# Substitutions in a minibinder against a DUF3168 domain-containing protein

The target is a DUF3168 domain-containing protein from Alphaproteobacteria.

Target sequence: MAPPAAELQRAVFQALRQDARFAALIGEAHVYERAPANAPLPHATFGRTGVYDYGTGGESDTEQLFTLHVWSKARDDAETREIMDAARAALDGRSLDGDVAFGLRLEFDQIRYDENLAVYHGMLRFRAVVAAPGQGGRRGRARSPSPRKAARPGRTLGPRR

Starting binder: MKLTKEEFQKFLDELEKSELEEIYVDRGAPRGSIVLYDPKKNRYIDIFYKENGETYNVDIERV

Structure prediction before any mutation:
């Protein structure tokens, strides 16, 4: 259990619940860390979070990769897509909770029909920097969101193009 | 799970030979994140790893 991951998850939870579009689509109470067995659809859940050092030299911020899952039982993927778009709009490019979490960036999203559960499943992966405890209000605003990604153009898991 | 460097390289080699679809690959030192999709089981395979001394801590979840 990592306190930094709990802080990010709390901040994201609050941002989604307070977003008018997201709340209209999914309901204020239907974002769960752990969904109850009979959670209504549509709903969203948090997946796991990877937490990594960000910066060097003593106590420092962390880089966190977190996942949001969206579940919907509509006739096609439109409802799932709309909820994911609302989540993206609420989070991508943002700072949350007084800069406790910042530099948020969508890394990827995917939507597929889950034949085992007979529902549409949206998956969004975000990257964020989470401020070290006690540094949330400190300056550091010049920190650029992120250079990490450009990506790995020469993917090593598959043949090159 | 915890892998030696050799075991980790073998793990990555096996993933590259697999029929899994690459969704996301971010391999930076000392850590990385890989997401694949298994069409036979209709599940994502979500992998986080981090270097820890001479070994790798690898977390895998199927979603």
């Amino acid at each position: 259990m990592a306190p930094p991951a709990a802080e990010l998850q709390r901040a994201v939870f609050q941002a989604l619940r307070q977003d008018a579009r997201f709340a209209a689509l999914i309901g204020e109470a239907h974002v769960y860390e752990r969904a109850p067995a009979n959670a209504p659809l549509p709903h969203a859940t948090f997946g796991r979070t990877g937490v990594y050092d960000y910066g060097t030299g003593g106590e420092s911020d962390t880089e966190q990769l977190f996942t949001l899952h969206v579940w919907s039982k509509a006739r096609d993927d439109a409802e799932t897509r709309e909820i994911m778009d609302a989540a993206r709009a609420a989070l991508d490019g943002r700072s949350l909770d007084g800069d406790v979490a910042f530099g948020l960036r969508l890394e990827f999203d995917q939507i597929r029909y889950d034949e085992n559960l007979a529902v549409y499943h949206g998956m969004l992966r975000f990257r964020a920097v989470v401020a070290a405890p006690g540094q949330g209000g400190r300056r550091g605003r010049a920190r650029s969101p992120s250079p990490r990604k450009a990506a790995r153009p020469g993917r090593t898991l598959g043949p090159r193009r | 799970m915890k892998l030696t460097k050799e075991e980790f390289q073998k793990f990555l080699d096996e993933l590259e030979k697999s029929e899994l679809e690459e969704i996301y690959v971010d391999r930076g030192a000392p850590r990385g994140s890989i997401v694949l999709y298994d069409p036979k089981k209709n599940r994502y395979i979500d992998i986080f790893y981090k270097e820890n001394g001479e070994t790798y801590n690898v977390d895998i979840e199927r979603v």

All structures here were modeled, so every effect on binding is a prediction rather than a measurement.

## Round 1: E16->F and F48->K

Binder E16, in the helix, lay against target L157, while binder F48, on strand 4, packed against target R48, G50, L65 and R125. The variant carrying E16->F and F48->K was predicted to bind far less well than the starting design. It could not be placed reliably on the target. A lysine between two target arginines may have been repelled, although E16->F could also have contributed.

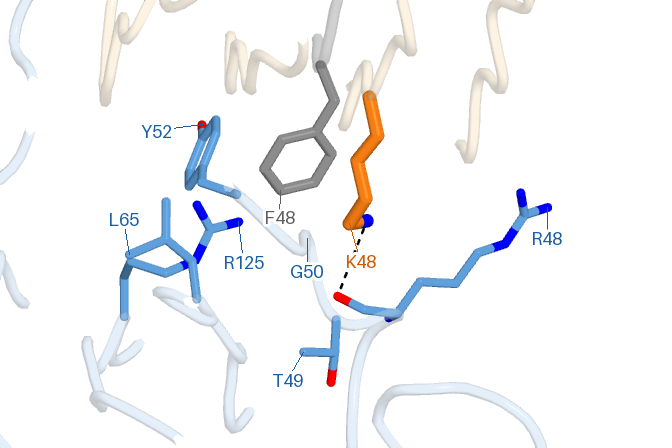
F48->K near target R48, G50, L65 and R125, with the old side chain gray, the new one orange and target residues blue. These views use one predicted model apiece and draw its polar contacts as dashes; the description keeps to bonds found in a majority of the models.

## Round 2: Y24->E and F48->V

Binder Y24, on strand 2, hydrogen-bonded to target E107 and packed against E107 and F108. With Y24->E and F48->V, the binder appeared in the model to bind much less tightly. Again no dependable pose emerged. Glutamate would put like charge beside target E107, and valine may be too short to cover the patch under binder F48.

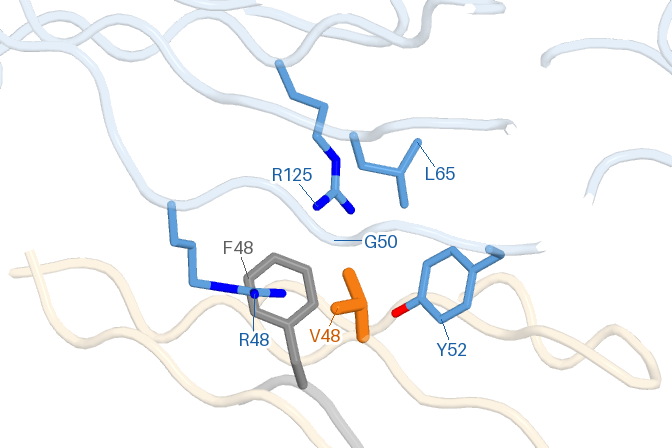
F48->V near target R48, G50, L65 and R125.

## Round 3: I23->L and K41->A

Binder I23 rested on target F108 and Q110, and binder K41, in a loop, made a backbone hydrogen bond to target N116. Relative to the starting design, I23->L and K41->A made the predicted interaction weaker. Leucine retained only F108, alanine scarcely reached N116, and binder Y44 lost its hydrogen bond to target R112. New hydrogen bonds elsewhere apparently did not compensate.

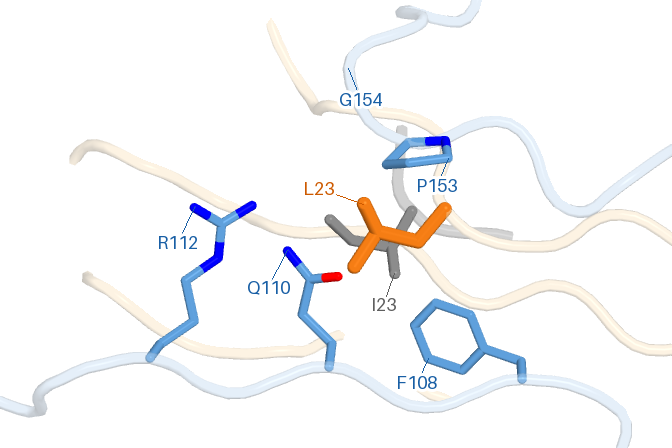
I23->L near target F108, Q110 and R112.

## Round 4: L15->V and Y37->V

Binder L15 grazed target L157, and binder Y37, on strand 3, lay against target R112. The computed outcome of L15->V with Y37->V was a decline in binding. V37 still met R112, but V15 had no lasting contact, the pose moved, and binder E16 left target L157. The smaller side chains may have supported the original fit less well.

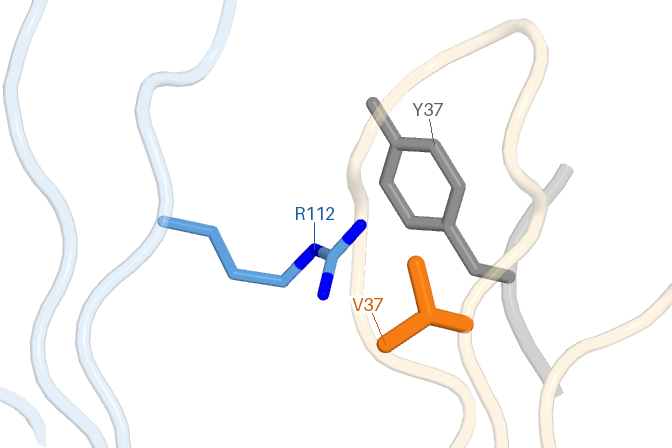
Y37->V beside target R112.

## Round 5: R27->N and Y37->W

Binder R27, on strand 2, only brushed target T156, and binder Y37 packed on target R112. Following R27->N and Y37->W, the modeled complex was more stable, and this variant became the current lead. N27 met target R160, W37 stayed on R112, and binder V63 gained target W71. A broad indole suits an arginine's flat, charged end, and removing R27 may have eased repulsion from the target's arginine-rich tail. Either could explain the gain.

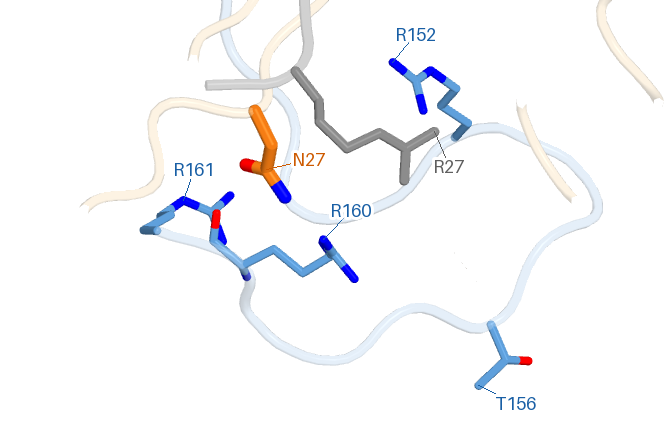
R27->N near target R152, T156, R160 and R161.

## Round 6: I34->A and E61->Y

In the current lead, binder I34 had no lasting target contact. Binder E61, on strand 5, packed on target G47 and R48 and hydrogen-bonded to the R48 backbone. The predicted interaction suffered badly with I34->A and E61->Y. A34 touched target L157, but Y61 kept only the packing on R48, and binder S33 lost its hydrogen bond to target R125. Removing an acid beside R48 probably hurt, and alanine may have weakened the binder's own strand.

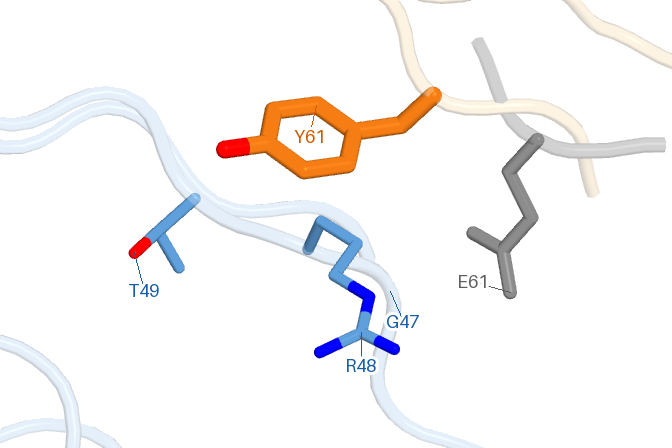
E61->Y near target G47, R48 and T49.

## Round 7: D26->Y and I60->Q

Binder D26 formed a salt bridge with target R148, and binder I60 made glancing contact with target R48. Carrying D26->Y and I60->Q, the binder underperformed the current lead in predicted binding. Y26 lay against target R127, Q60 made no lasting contact, and the pose shifted. Losing the salt bridge and the packing of binder V35 on target M123 may have outweighed the new contacts.

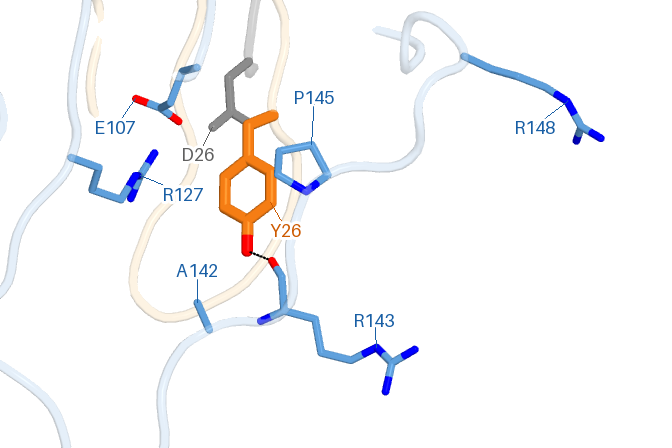
D26->Y near target E107, R127 and R148.

## Round 8: D46->S and D59->N

Binder D46 and D59 formed salt bridges with target R125 and R48, respectively. With D46->S and D59->N, modeled binding was far less tight. No reliable pose was found. Neutralizing both acids probably removed much of the attraction to this basic face.

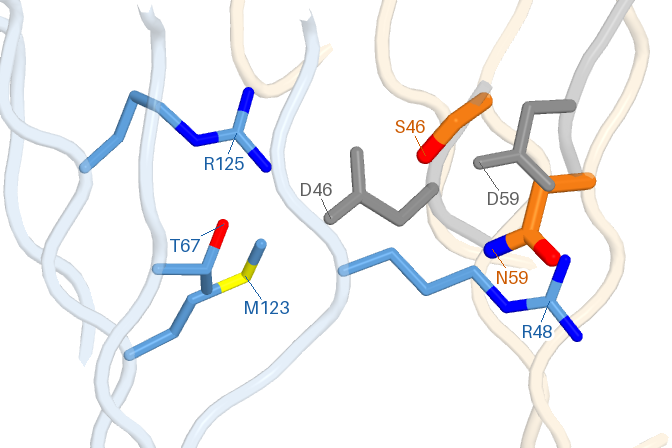
D46->S and D59->N, laid onto the earlier design's pose, near target R48 and R125.

## Round 9: D46->E and F48->Y

Binder D46 paired with target R125, and binder F48 covered target R48, T49, G50, L65 and R125. Relative to the current lead, D46->E and F48->Y made the computed interaction much weaker. E46 kept the salt bridge, while Y48 packed on target Y52 and L65 and hydrogen-bonded to R125, but the pose changed. Even slightly longer side chains may have fitted poorly here.

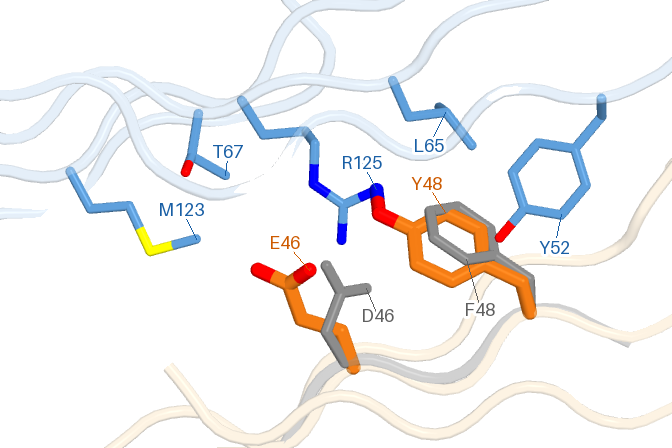
D46->E and F48->Y near target Y52, L65 and R125, with the old binder laid onto the new pose.

## Round 10: I23->S and I34->D

Binder I23 packed on target Q110, whereas binder I34 had no regular partner on the target. The predicted result of I23->S with I34->D was a decline in binding. S23 touched target F108 and hydrogen-bonded to Q110, D34 found no partner, and binder Y44 left target R112. Isoleucine favors strands, so replacing two may have loosened the binder's sheet.

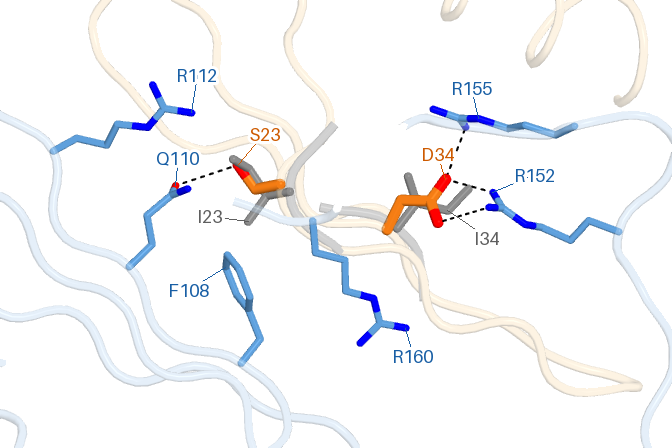
I23->S and I34->D near target F108, Q110, R112 and R155.

## Round 11: Q9->R and E22->L

Neither Q9 in the binder's helix nor E22 on its strand 2 touched the target consistently. Following Q9->R and E22->L, the modeled complex was about equally stable, and the current lead was retained. R9 stayed clear of the target, while L22 packed on target P153, G154 and L157. That tail is probably flexible, so extra contact there may have been worth little.

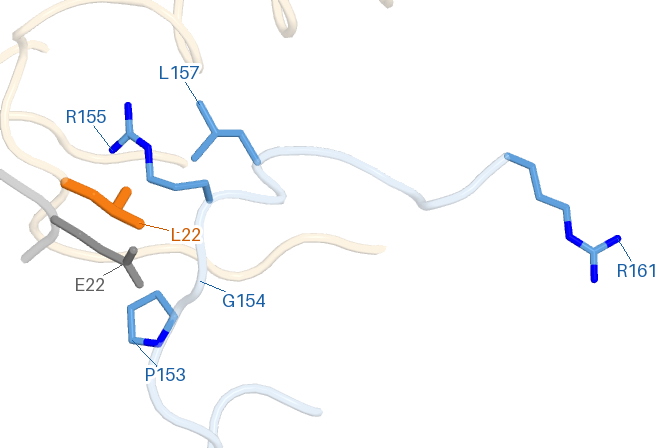
E22->L near target P153, G154 and L157.

## Round 12: V25->I and D46->Q

Binder V25 lacked a lasting target contact, and binder D46 was paired with target R125. The computed interaction suffered greatly with V25->I and D46->Q. I25 reached target L157, but Q46 offered R125 only a hydrogen bond. Serine, glutamate and glutamine at 46 had now all accompanied large losses, suggesting that both the charge and the short reach of aspartate mattered, although none was tested alone.

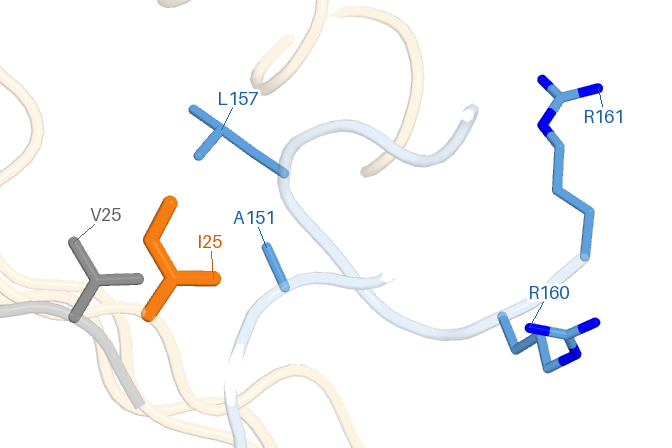
V25->I near target L157, R160 and R161.

## Round 13: N42->Q and Y44->F

On strand 4, binder N42 touched target D114, and binder Y44 packed on target Q110, R112, H121 and M123. The variant with N42->Q and Y44->F outperformed the current lead in predicted binding and replaced it. Q42 spanned target D114, E115 and N116 and hydrogen-bonded to the E115 backbone, while F44 kept all the tyrosine's partners. The longer amide may have helped, as may shedding a hydroxyl that had no steady hydrogen bond to the target.

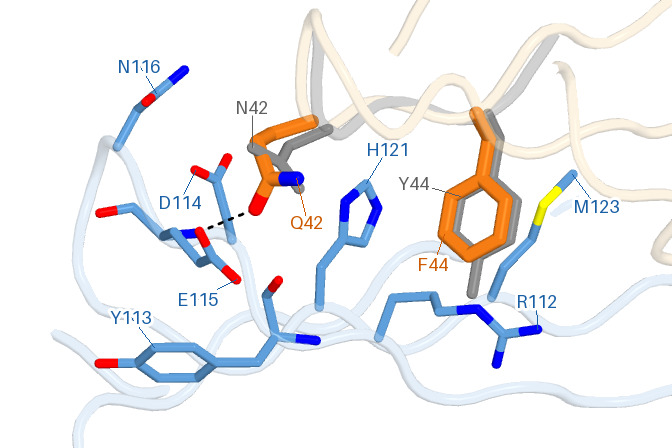
N42->Q and Y44->F near target R112, D114, E115, H121 and M123.

## Round 14: K17->G and G32->L

Binder K17 had no lasting target contact, and binder G32, on strand 3, just grazed target Y52. With K17->G and G32->L, the binder appeared far less tightly bound in the prediction. It had no dependable pose, and the old contacts explain little. Glycine tends to destabilize helices, and position 32 may have lacked room for leucine.

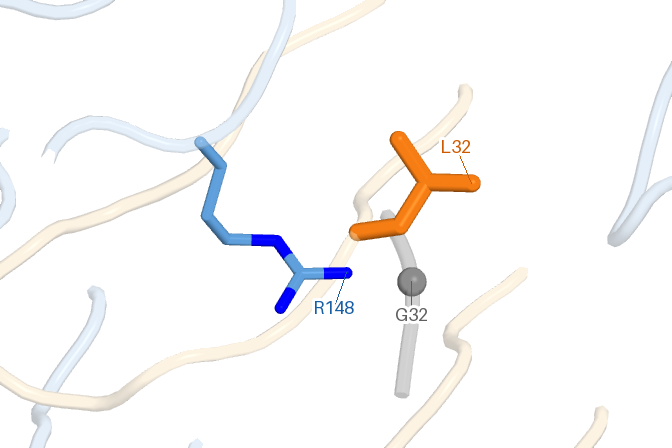
G32->L, laid onto the earlier design's pose, near target R148.

## Round 15: E22->V and W37->E

Binder E22 lightly touched target R155 and L157, and binder W37 lay on target R112. Relative to the current lead, E22->V and W37->E made the modeled interaction weaker. V22 packed on L157, but E37 hardly reached R112, and binder Q42 lost its hydrogen bond to target E115. Together with rounds 4 and 5, this suggested that R112 was better served by a broad ring than by an acid or a small side chain at 37.

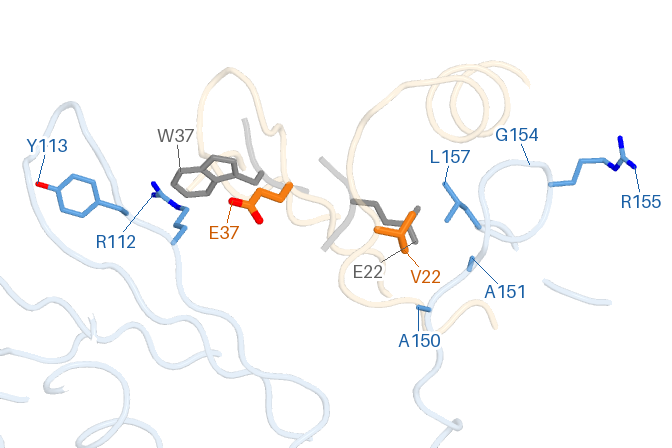
E22->V and W37->E near target R112, R155 and L157.

## Round 16: P30->N and F48->M

Binder P30, in a loop, made no regular target contact, while binder F48 packed on target R48, G50, L65 and R125. The computed outcome of P30->N with F48->M was an improvement in binding, making this the current lead. N30 stayed off the target, and M48 touched only G50 and L65. At the target's tail, binder Q9 gained R161 and binder N27 bonded to the L157 backbone. Methionine is uncharged, longer than valine and more pliable than an aromatic ring, which may have suited this patch, but the altered loop could equally have been responsible.

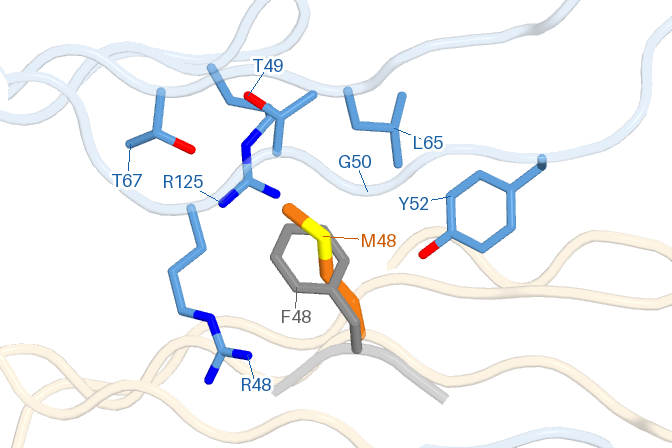
F48->M near target R48, G50, L65 and R125.

## Round 17: E22->M and R31->S

Binder E22 now formed a salt bridge with target K149 and packed on L157. Binder R31 lay on target Y52 and paired with E63, despite the nearby R127 and R143. Following E22->M and R31->S, the predicted complex was much less stable. M22 packed on target R155 and L157, and S31 kept Y52 and bonded to the D53 backbone, but both salt bridges were gone. Since leucine at 22 had been tolerated in an earlier lead, losing R31 may have mattered more.

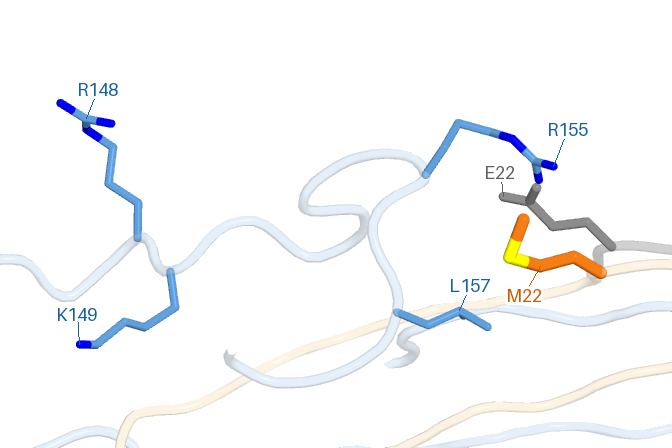
E22->M near target K149, R155 and L157.

## Round 18: S18->L and Y49->R

Binder S18, in a loop, hydrogen-bonded to target R155 through both backbone and side chain, and binder Y49 packed on target P159. The modeled interaction suffered severely with S18->L and Y49->R. No trustworthy pose remained. Leucine lacks serine's hydroxyl, and arginine brought positive charge toward an already basic tail.

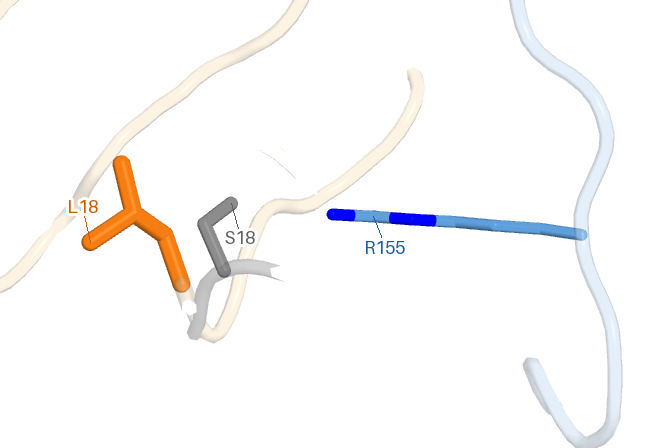
S18->L, laid onto the earlier design's pose, near target R155.

## The final design

The best design came from round 16 and carried R27->N, P30->N, Y37->W, N42->Q, Y44->F and F48->M. It had a confidently modeled interface and was predicted to bind far better than the start.

Final binder: MKLTKEEFQKFLDELEKSELEEIYVDNGANRGSIVLWDPKKQRFIDIMYKENGETYNVDIERV

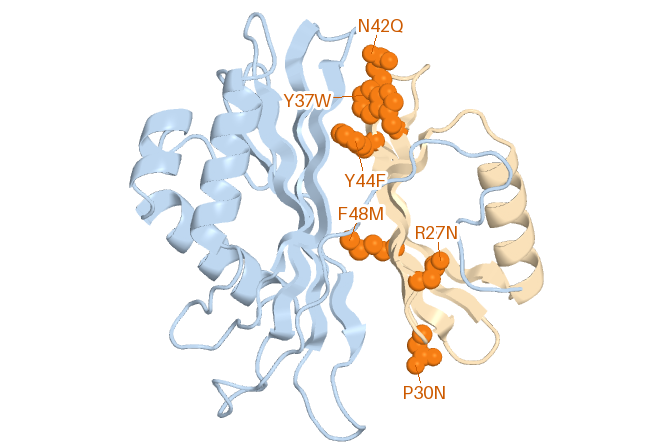
The final complex, with the target pale blue, the binder pale orange and the side chains that differ from the start as orange spheres.

## What the target wants from a binder

Because substitutions came in pairs, preferences at single positions remain inferences. The predictions favored a binder sheet laid across the target's strands, with acids facing its arginines: D46 at target R125, D59 and E61 at R48, and E21 at R112. Binder R31 supplied the opposite pairing with target E63.

Among these charges, the models favored a large ring at binder position 37 against target R112, phenylalanine at 44 over H121 and M123, and methionine at 48 over G50 and L65. Binder I23 and Y24 covered target F108, and glutamine at 42 reached the target's D114 to N116 stretch. Binder E16, S18, N27 and Y49 held the target's tail, though contacts with so flexible-looking a segment deserve less trust.

The predictions argued against replacing binder D46, removing its neighboring acids, placing lysine, valine or tyrosine at 48, adding bulk at G32, or exchanging strand isoleucines for small or polar residues. Added contacts with the tail did not by themselves ensure better predicted binding.